# Substitutions in a minibinder against an iron-sulfur cluster assembly accessory protein

The binder covered an exposed β-strand edge, together with nearby loops and the N-terminal segment, on an iron-sulfur cluster assembly accessory protein from Myxococcia. All structures and outcomes here were computed, so every statement about binding is a prediction from a modeled interface and not a measurement.

Target sequence, possibly one domain of the protein: MPSITITGRAAKVMREQLQRRGTPQAKIRFGIRGGGCTGYSYLFEFEDKEPRDSDFVVVKDGVTVIVDPKSMRVVDGTEIDFETGIRGHGFRFNNPNVQDSCGCGESITF

Starting minibinder, 65 residues: DLLVIARREDDRLHAIARRDGRTYRFTAIRDPATDLFELRLPDGRRDYIPAANRNPAARIAAMLQ

Here is the predicted structure of the unmutated complex.
């Protein structure tokens, strides 16, 4: 069984963004799309559709995050966090089993 | 502080839940007569998830609260 964790502060921000969007029952899709300079870029966006049977469905503090099975092979072990302060402001995707990779792909910042 | 991960694969439902440092594992097979997944909860109760439910992780999270 794969391991995705979501911190409480990331879940809180996700919930706030869903409420601000007017869709508190929507989900968030997390995954990978191809085409980065050394590999993959993150996909992190609102999802209004129901999960497919093959999707992994992760619930933390009332927020639902959906990960497709192909993406899960890459993102397994990732912690979804939210960072504030001088170092940066936004979602962070930390995988302890992966060193820094090219970040030339884009994730949607809420 | 509850996290649930679930995936359905054919007629099987697999899930894990983490609460207070403990991990609970669920595996269920769809009953073809009822179209339900039967789960045995940590307190010994049994509960059910319809196969049509597209967010079983949320259902399991509710069962564990």
């Amino acid at each position: 069984m794969p391991s995705i964790t979501i911190t409480g502060r990331a879940a809180k921000v996700m919930r706030e963004q869903l409420q601000r969007r007017g869709t508190p029952q929507a989900k968030i899709r997390f995954g990978i799309r191809g085409g980065g300079c050394t590999g993959y870029s993150y996909l992190f966006e609102f999802e209004d559709k129901e999960p497919r049977d093959s999707d992994f469905v992760v619930v933390k503090d009332g927020v639902t995050v959906i990960v497709d099975p192909k993406s899960m092979r890459v993102v397994d072990g990732t912690e979804i966090d939210f960072e504030t302060g001088i170092r940066g402001h936004g979602f962070r995707f930390n995988n302890p089993n992966v060193q820094d990779s090219c970040g030339c792909g884009e994730s949607i910042t809420f | 502080d509850l996290l649930v991960i679930a995936r359905r694969e054919d007629d099987r439902l697999h899930a894990i839940a983490r609460r207070d440092g403990r991990t609970y594992r669920f595996t269920a097979i769809r009953d073809p007569a009822t179209d339900l997944f039967e789960l045995r909860l940590p307190d010994g109760r049994r509960d059910y998830i319809p196969a049509a439910n597209r967010n079983p992780a949320a259902r399991i999270a509710a069962m564990l609260q």

In the starting model, the binder's first strand paired with the target strand running from F56 to K60. Each step altered the parent, meaning the best design up to that point, and was compared with it. Substitutions always refer to the binder.

## 1. R8K+L36N

Binder R8, in the first strand, only grazed target D53 and S54, while L36, in the fourth, had no lasting target contact. The predicted effect was large and positive, and this variant became the parent. K8 formed a salt bridge with target D53, whereas N36 made no regular contact. The shorter lysine may have placed its charge better against the acidic loop, although neither substitution was tested alone.

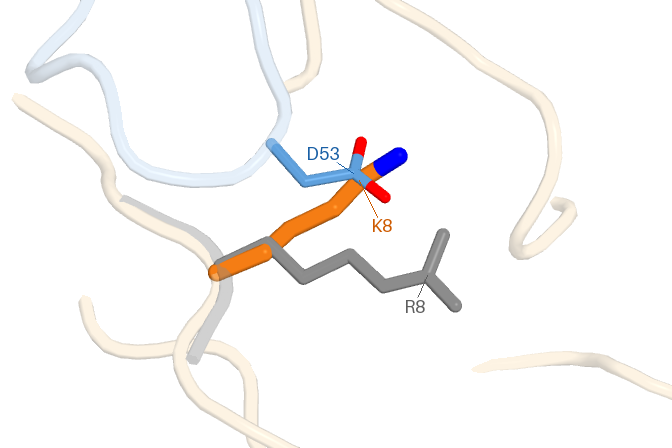
R8K beside target D53, with the old side chain gray, the new one orange and target residues blue. Dashes in these pictures mark polar contacts in a single prediction; only those that persist from model to model count as bonds in the text.

## 2. L3I+A6W

Both positions lay in the first strand, where L3 packed against target T5, V58 and K60, and the backbone of A6 hydrogen-bonded to target V57. The pair had a strongly negative predicted effect. No reliable binding pose emerged. Tryptophan may have crowded the paired strands, or isoleucine's branching may have fitted poorly at position 3.

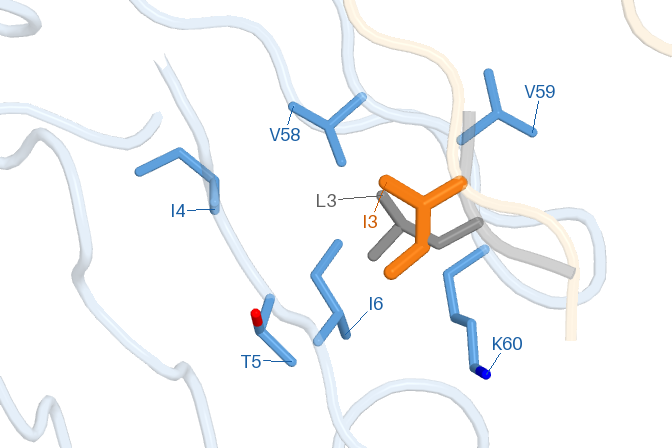
L3I with target I4, T5, I6, V58, V59 and K60.

## 3. L2E+I5M

In the first strand, L2 brushed target V59, K60 and D61, and I5 rested on target F56 and V58. The predicted effect was negative by a wide margin. E2 remained peripheral. M5 kept target V58 but exchanged F56 for M1, P2 and S3, while binder R54 gained a hydrogen bond to the target P51 backbone. Losing isoleucine's compact fit, or bringing an acid near target D61, may have outweighed these gains.

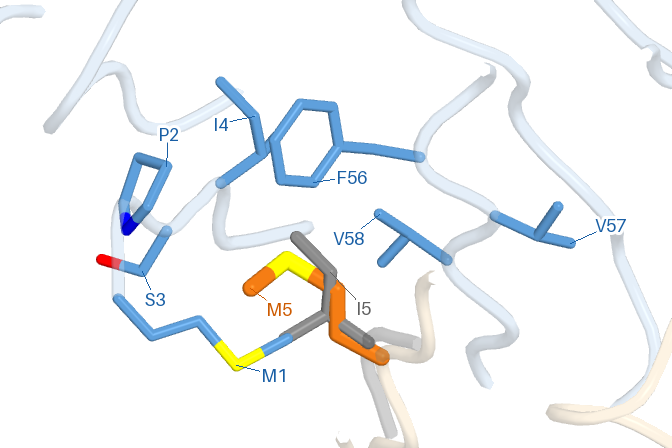
I5M with target M1 through I4 and F56 through V58.

## 4. D1L+R54Q

Two binder loop residues were replaced: D1, which sat near the like charge of target D61, and R54, which leaned on target E50 and P51. A large negative effect was predicted. The model could not place the binder with confidence. Any relief of repulsion at position 1 was apparently insufficient, perhaps because arginine's length and charge suited the acidic target loop.

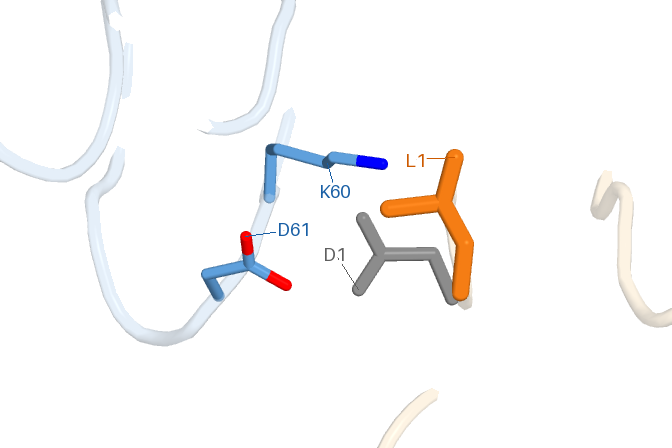
D1L overlaid on the parent's pose, near target K60 and D61.

## 5. V4A+A6I

Binder V4 and A6 joined the two strands through backbone hydrogen bonds to target V59 and V57, respectively. Changing both produced a sharply negative predicted effect, with no dependable pose. Such bonds need no particular side chain, but losing valine's strand preference or adding bulk at position 6 could have disturbed their geometry.

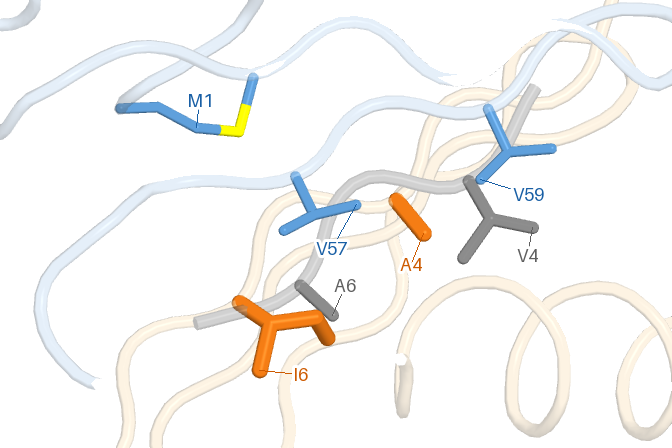
V4A+A6I with target M1, V57 and V59.

## 6. A6M+N55A

A6 paired with the backbone of target V57, and binder loop residue N55 hydrogen-bonded to target T64. Here the predicted effect was strongly negative, and the binder's placement was uncertain. Alanine could not supply asparagine's side-chain hydrogen bonding, and methionine may have been too large for position 6.

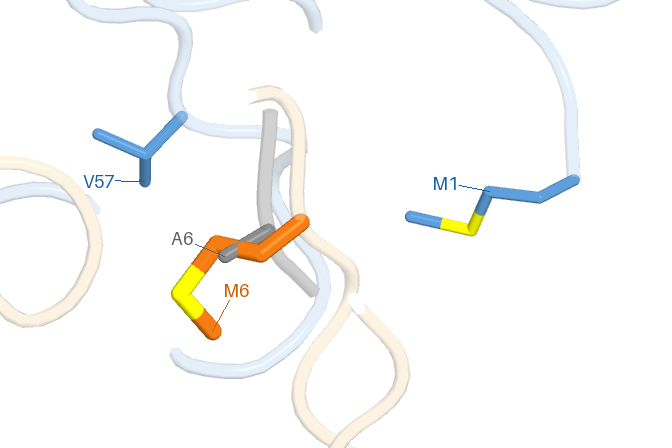
A6M overlaid on the parent's pose, near target M1 and V57.

## 7. R18V+N55Y

R18, in the binder's second strand, had no persistent target contact, whereas N55 bonded to target T64. The prediction was for a large negative effect. No well-defined complex resulted. A tyrosine ring would hardly reproduce asparagine's short polar reach, though R18V may also have contributed.

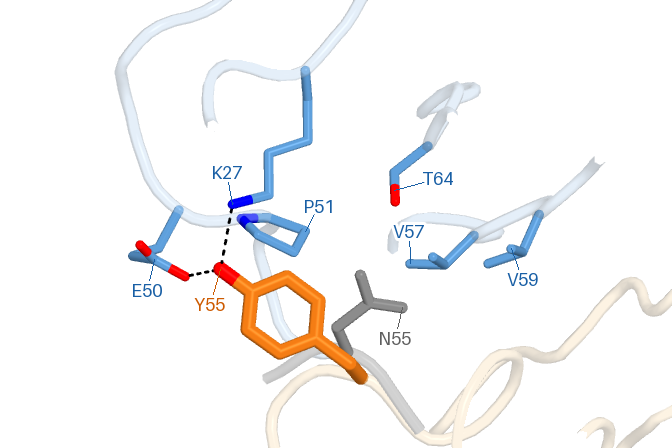
N55Y with target K27, E50, P51, V57, V59 and T64.

## 8. V4L+H14Q

V4 was backbone-bonded to target V59, and H14, in the binder's second strand, lay against target M1. Together the substitutions had a heavily negative predicted effect, leaving the pose unresolved. Leucine, like the alanine tried earlier, lacks the β-branching that may have steadied the strand at position 4. Losing the histidine's packing was another possible cause.

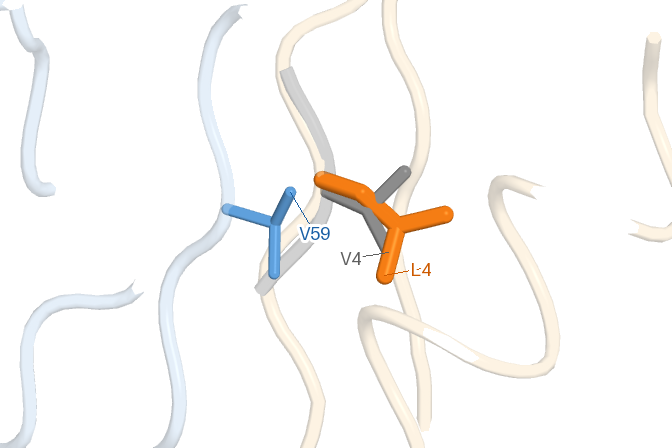
V4L beside target V59.

## 9. K8A+I16M

K8 held the salt bridge to target D53, and I16, in the binder's second strand, packed against target M1. The predicted effect proved large and negative. The variant had no trustworthy pose. Alanine removed the charge needed for the bridge, and flexible methionine may have supported the target's N-terminus less well than isoleucine.

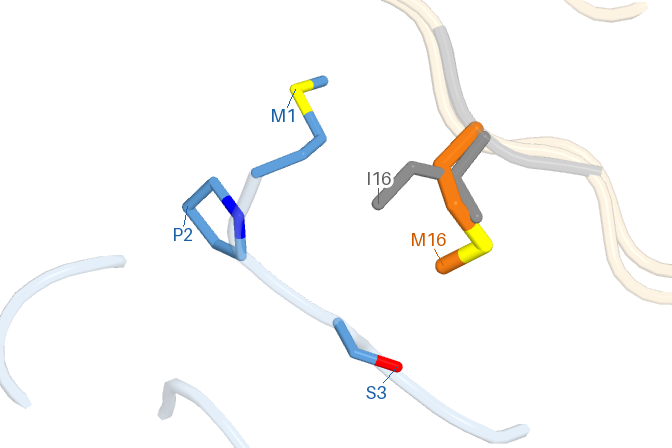
I16M with target M1, P2 and S3.

## 10. A15G+R18I

These second-strand positions had little contact with the target: A15 skimmed target M1, and R18 touched nothing consistently. Their replacement had a strongly negative predicted effect, and no convincing pose was found. The parent's contacts did not explain this, although glycine might have loosened the binder's own sheet.

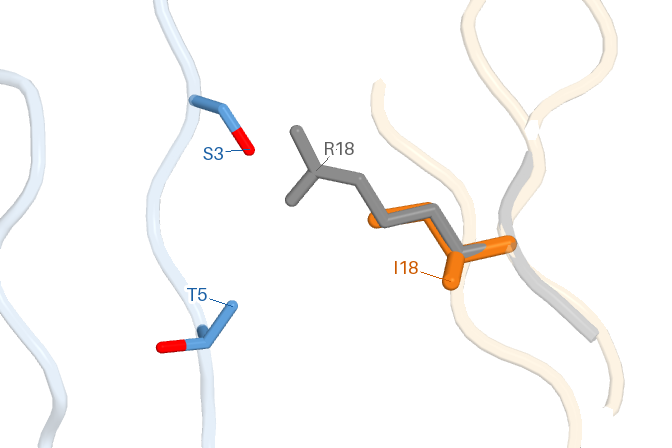
R18I overlaid on the parent's pose, near target S3 and T5.

## 11. L3G+R18D

Binder L3 lay across target T5, V58 and K60, while R18 had no regular partner. This combination yielded a large negative predicted effect, without a credible pose. Glycine removed the packing side chain and probably made the pairing strand more flexible. The charge reversal at position 18 could not be judged separately.

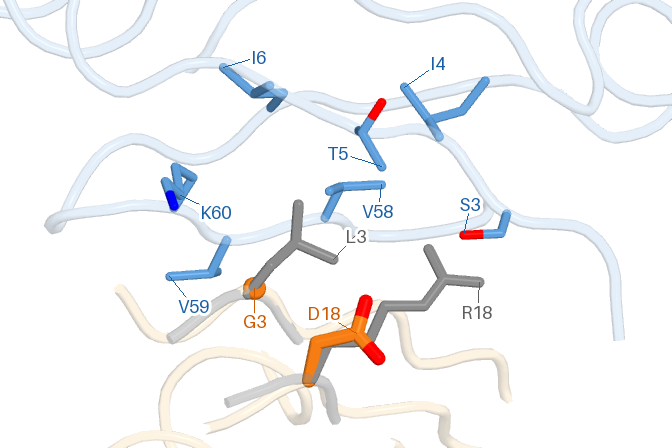
L3G+R18D overlaid on the parent's pose, with target S3 through I6 and V58 through K60.

## 12. I5S+A15V

I5 covered target F56 and V58, and A15 made only glancing contact with target M1. The effect was predicted to be steeply negative. The model settled on no clear arrangement. Small, polar serine was probably a poor cover for the hydrophobic patch, and valine may have strained the packing around position 15.

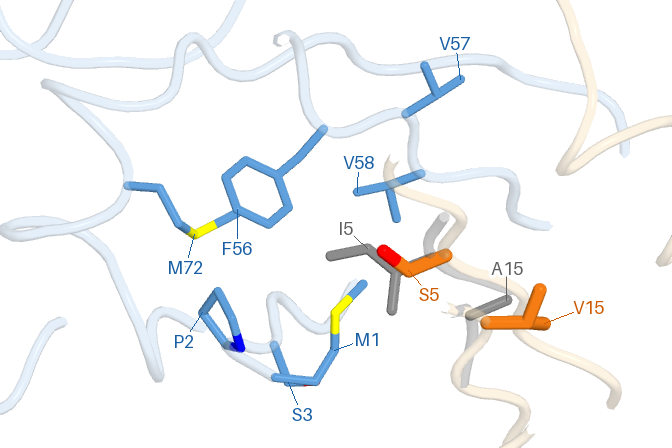
I5S+A15V overlaid on the parent's pose, with target M1 through S3, F56 through V58, and M72.

## 13. L2I+I5Q

L2 lightly touched target V59, K60 and D61, while I5 sat on target F56 and V58. The predicted effect was substantially negative. The pose shifted, so that I2 now made a backbone bond with target V59 and V4 made one with target V57. Q5 touched target F56 and hydrogen-bonded to the target S54 backbone, and binder N55 met target P51. Binder L3 lost target T5 and K60, and D1 left the vicinity of target D61. The strand had apparently slipped by two residues, suggesting that isoleucine at position 5 helped hold its register.

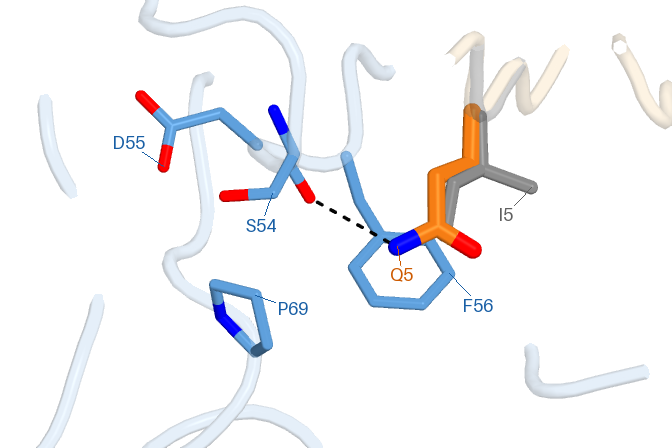
I5Q with target S54, D55, F56 and P69, the parent binder overlaid on the new pose.

## 14. L3F+K8F

L3 contacted target T5, V58 and K60, and K8 was paired with target D53. With phenylalanine at both positions, the predicted effect was large and negative. No pose could be assigned reliably. The salt bridge was no longer possible, and a rigid ring may have fitted badly at position 3.

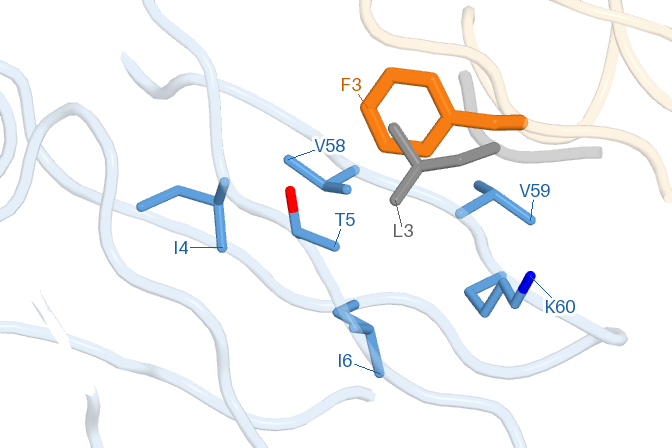
L3F with target I4, T5, I6, V58, V59 and K60.

## 15. A6D+A57I

Binder A6 was backbone-bonded to target V57, and A57, in the binder's first helix, nestled against target V57 and V59. A strongly negative predicted effect followed, and the binding mode was indeterminate. Both alanines probably occupied tight spaces. Every replacement tried at position 6 was larger, although each came with a second substitution.

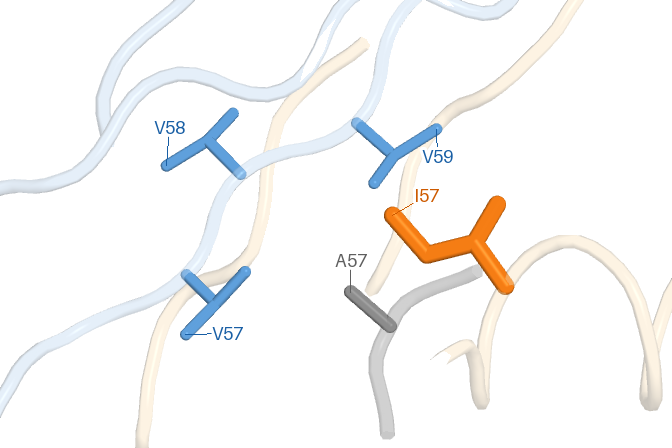
A57I overlaid on the parent's pose, against target V57, V58 and V59.

## 16. R7V+I16T

R7, in the first strand, hydrogen-bonded to the target S54 backbone and lay along target F56, while I16 contacted target M1. The predicted effect fell far on the negative side. The complex could not be modeled confidently. Valine lacked arginine's reach and side-chain hydrogen-bond donors, and threonine offered target M1 less nonpolar surface.

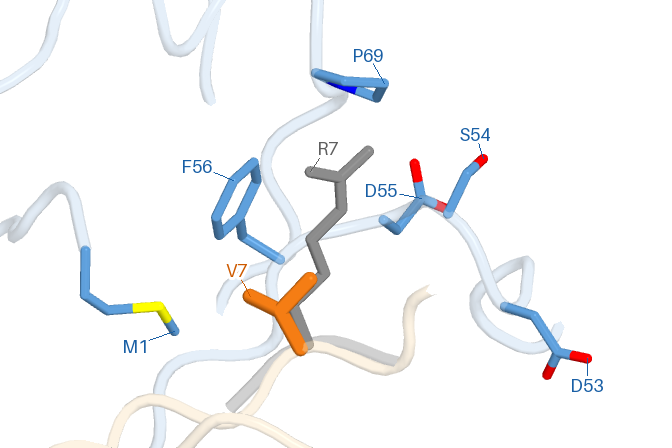
R7V overlaid on the parent's pose, with target M1, D53 through F56, and P69.

## 17. L3Q+R59E

L3 packed against target T5, V58 and K60, whereas R59, in the binder's first helix, had no sustained target contact. The pair had a strongly positive predicted effect and was carried forward in the new parent. Q3 retained the packing on target V58 and K60 and added hydrogen bonds to the backbone of target I4 and I6. Binder R54 also bonded to the target P51 backbone, while E59 had no regular partner. Glutamine's amide can both donate and accept hydrogen bonds, which the isoleucine, glycine and phenylalanine side chains could not. That probably suited the exposed target backbone, though an indirect contribution from R59E remained possible.

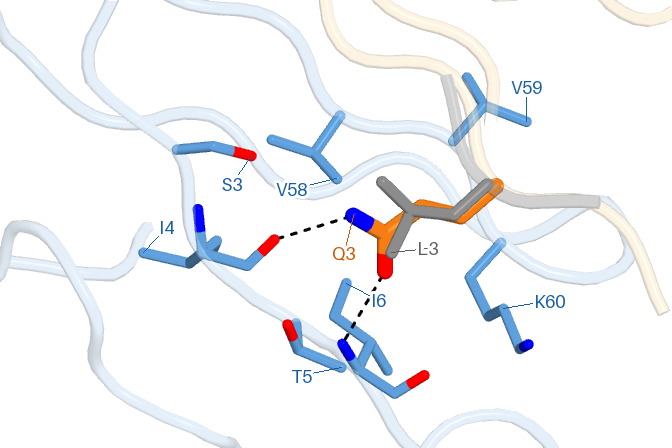
L3Q with target S3 through I6 and V58 through K60.

## 18. L2F+I5K

In the new parent, L2 just reached target V59, K60 and D61, and I5 packed against target S3, F56 and V58. The predicted effect was markedly negative, and no secure pose remained. Lysine brought charge to a largely nonpolar patch and, like methionine, serine and glutamine, lacked isoleucine's branched shape. The role of L2F was unresolved.

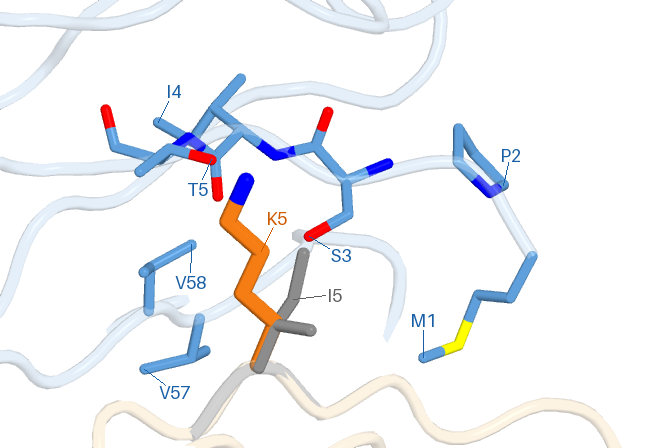
I5K overlaid on the parent's pose, with target M1 through T5, V57 and V58.

## The best design and what the target favors

The best design came from step 17 and carried L3Q+R8K+L36N+R59E. It had a confidently modeled interface, and its predicted binding was far better than that of the starting design.

Final sequence: DLQVIARKEDDRLHAIARRDGRTYRFTAIRDPATDNFELRLPDGRRDYIPAANRNPAAEIAAMLQ

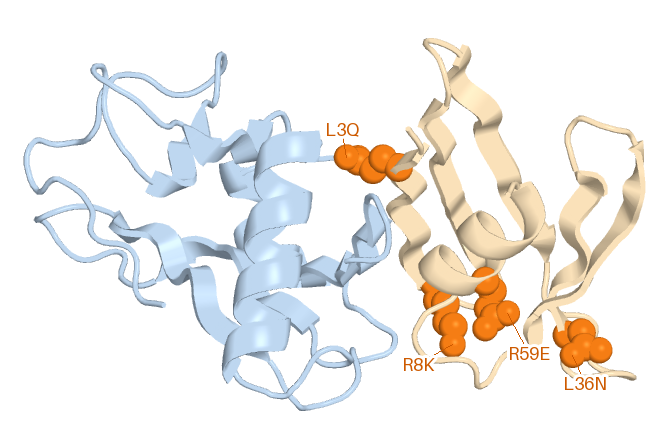
The final complex, with the target pale blue, the binder pale orange and side chains differing from the start as orange spheres.

Because substitutions came in pairs, preferences at single positions remained inferences. The predictions favored a binder strand paired with target V59 and V57 through valine at position 4 and a small alanine at position 6. On the strand's other face, they favored glutamine at 3 for the backbone of target I4 and I6, isoleucine at 5 over target F56 and V58, and arginine at 7 for target S54 and F56. Lysine at 8 bridged to target D53 and aspartate at 1 to target K60.

Around this strand, the favored binder residues were I16 against target M1, a long R54 at target E50 and P51, a short polar N55 at target T64, and a small A57 against target V57 and V59. The predictions argued against added bulk at binder positions 6 and 57, glycine in the strands, flexible or polar replacements at 5, and loss of the positive charge at 8.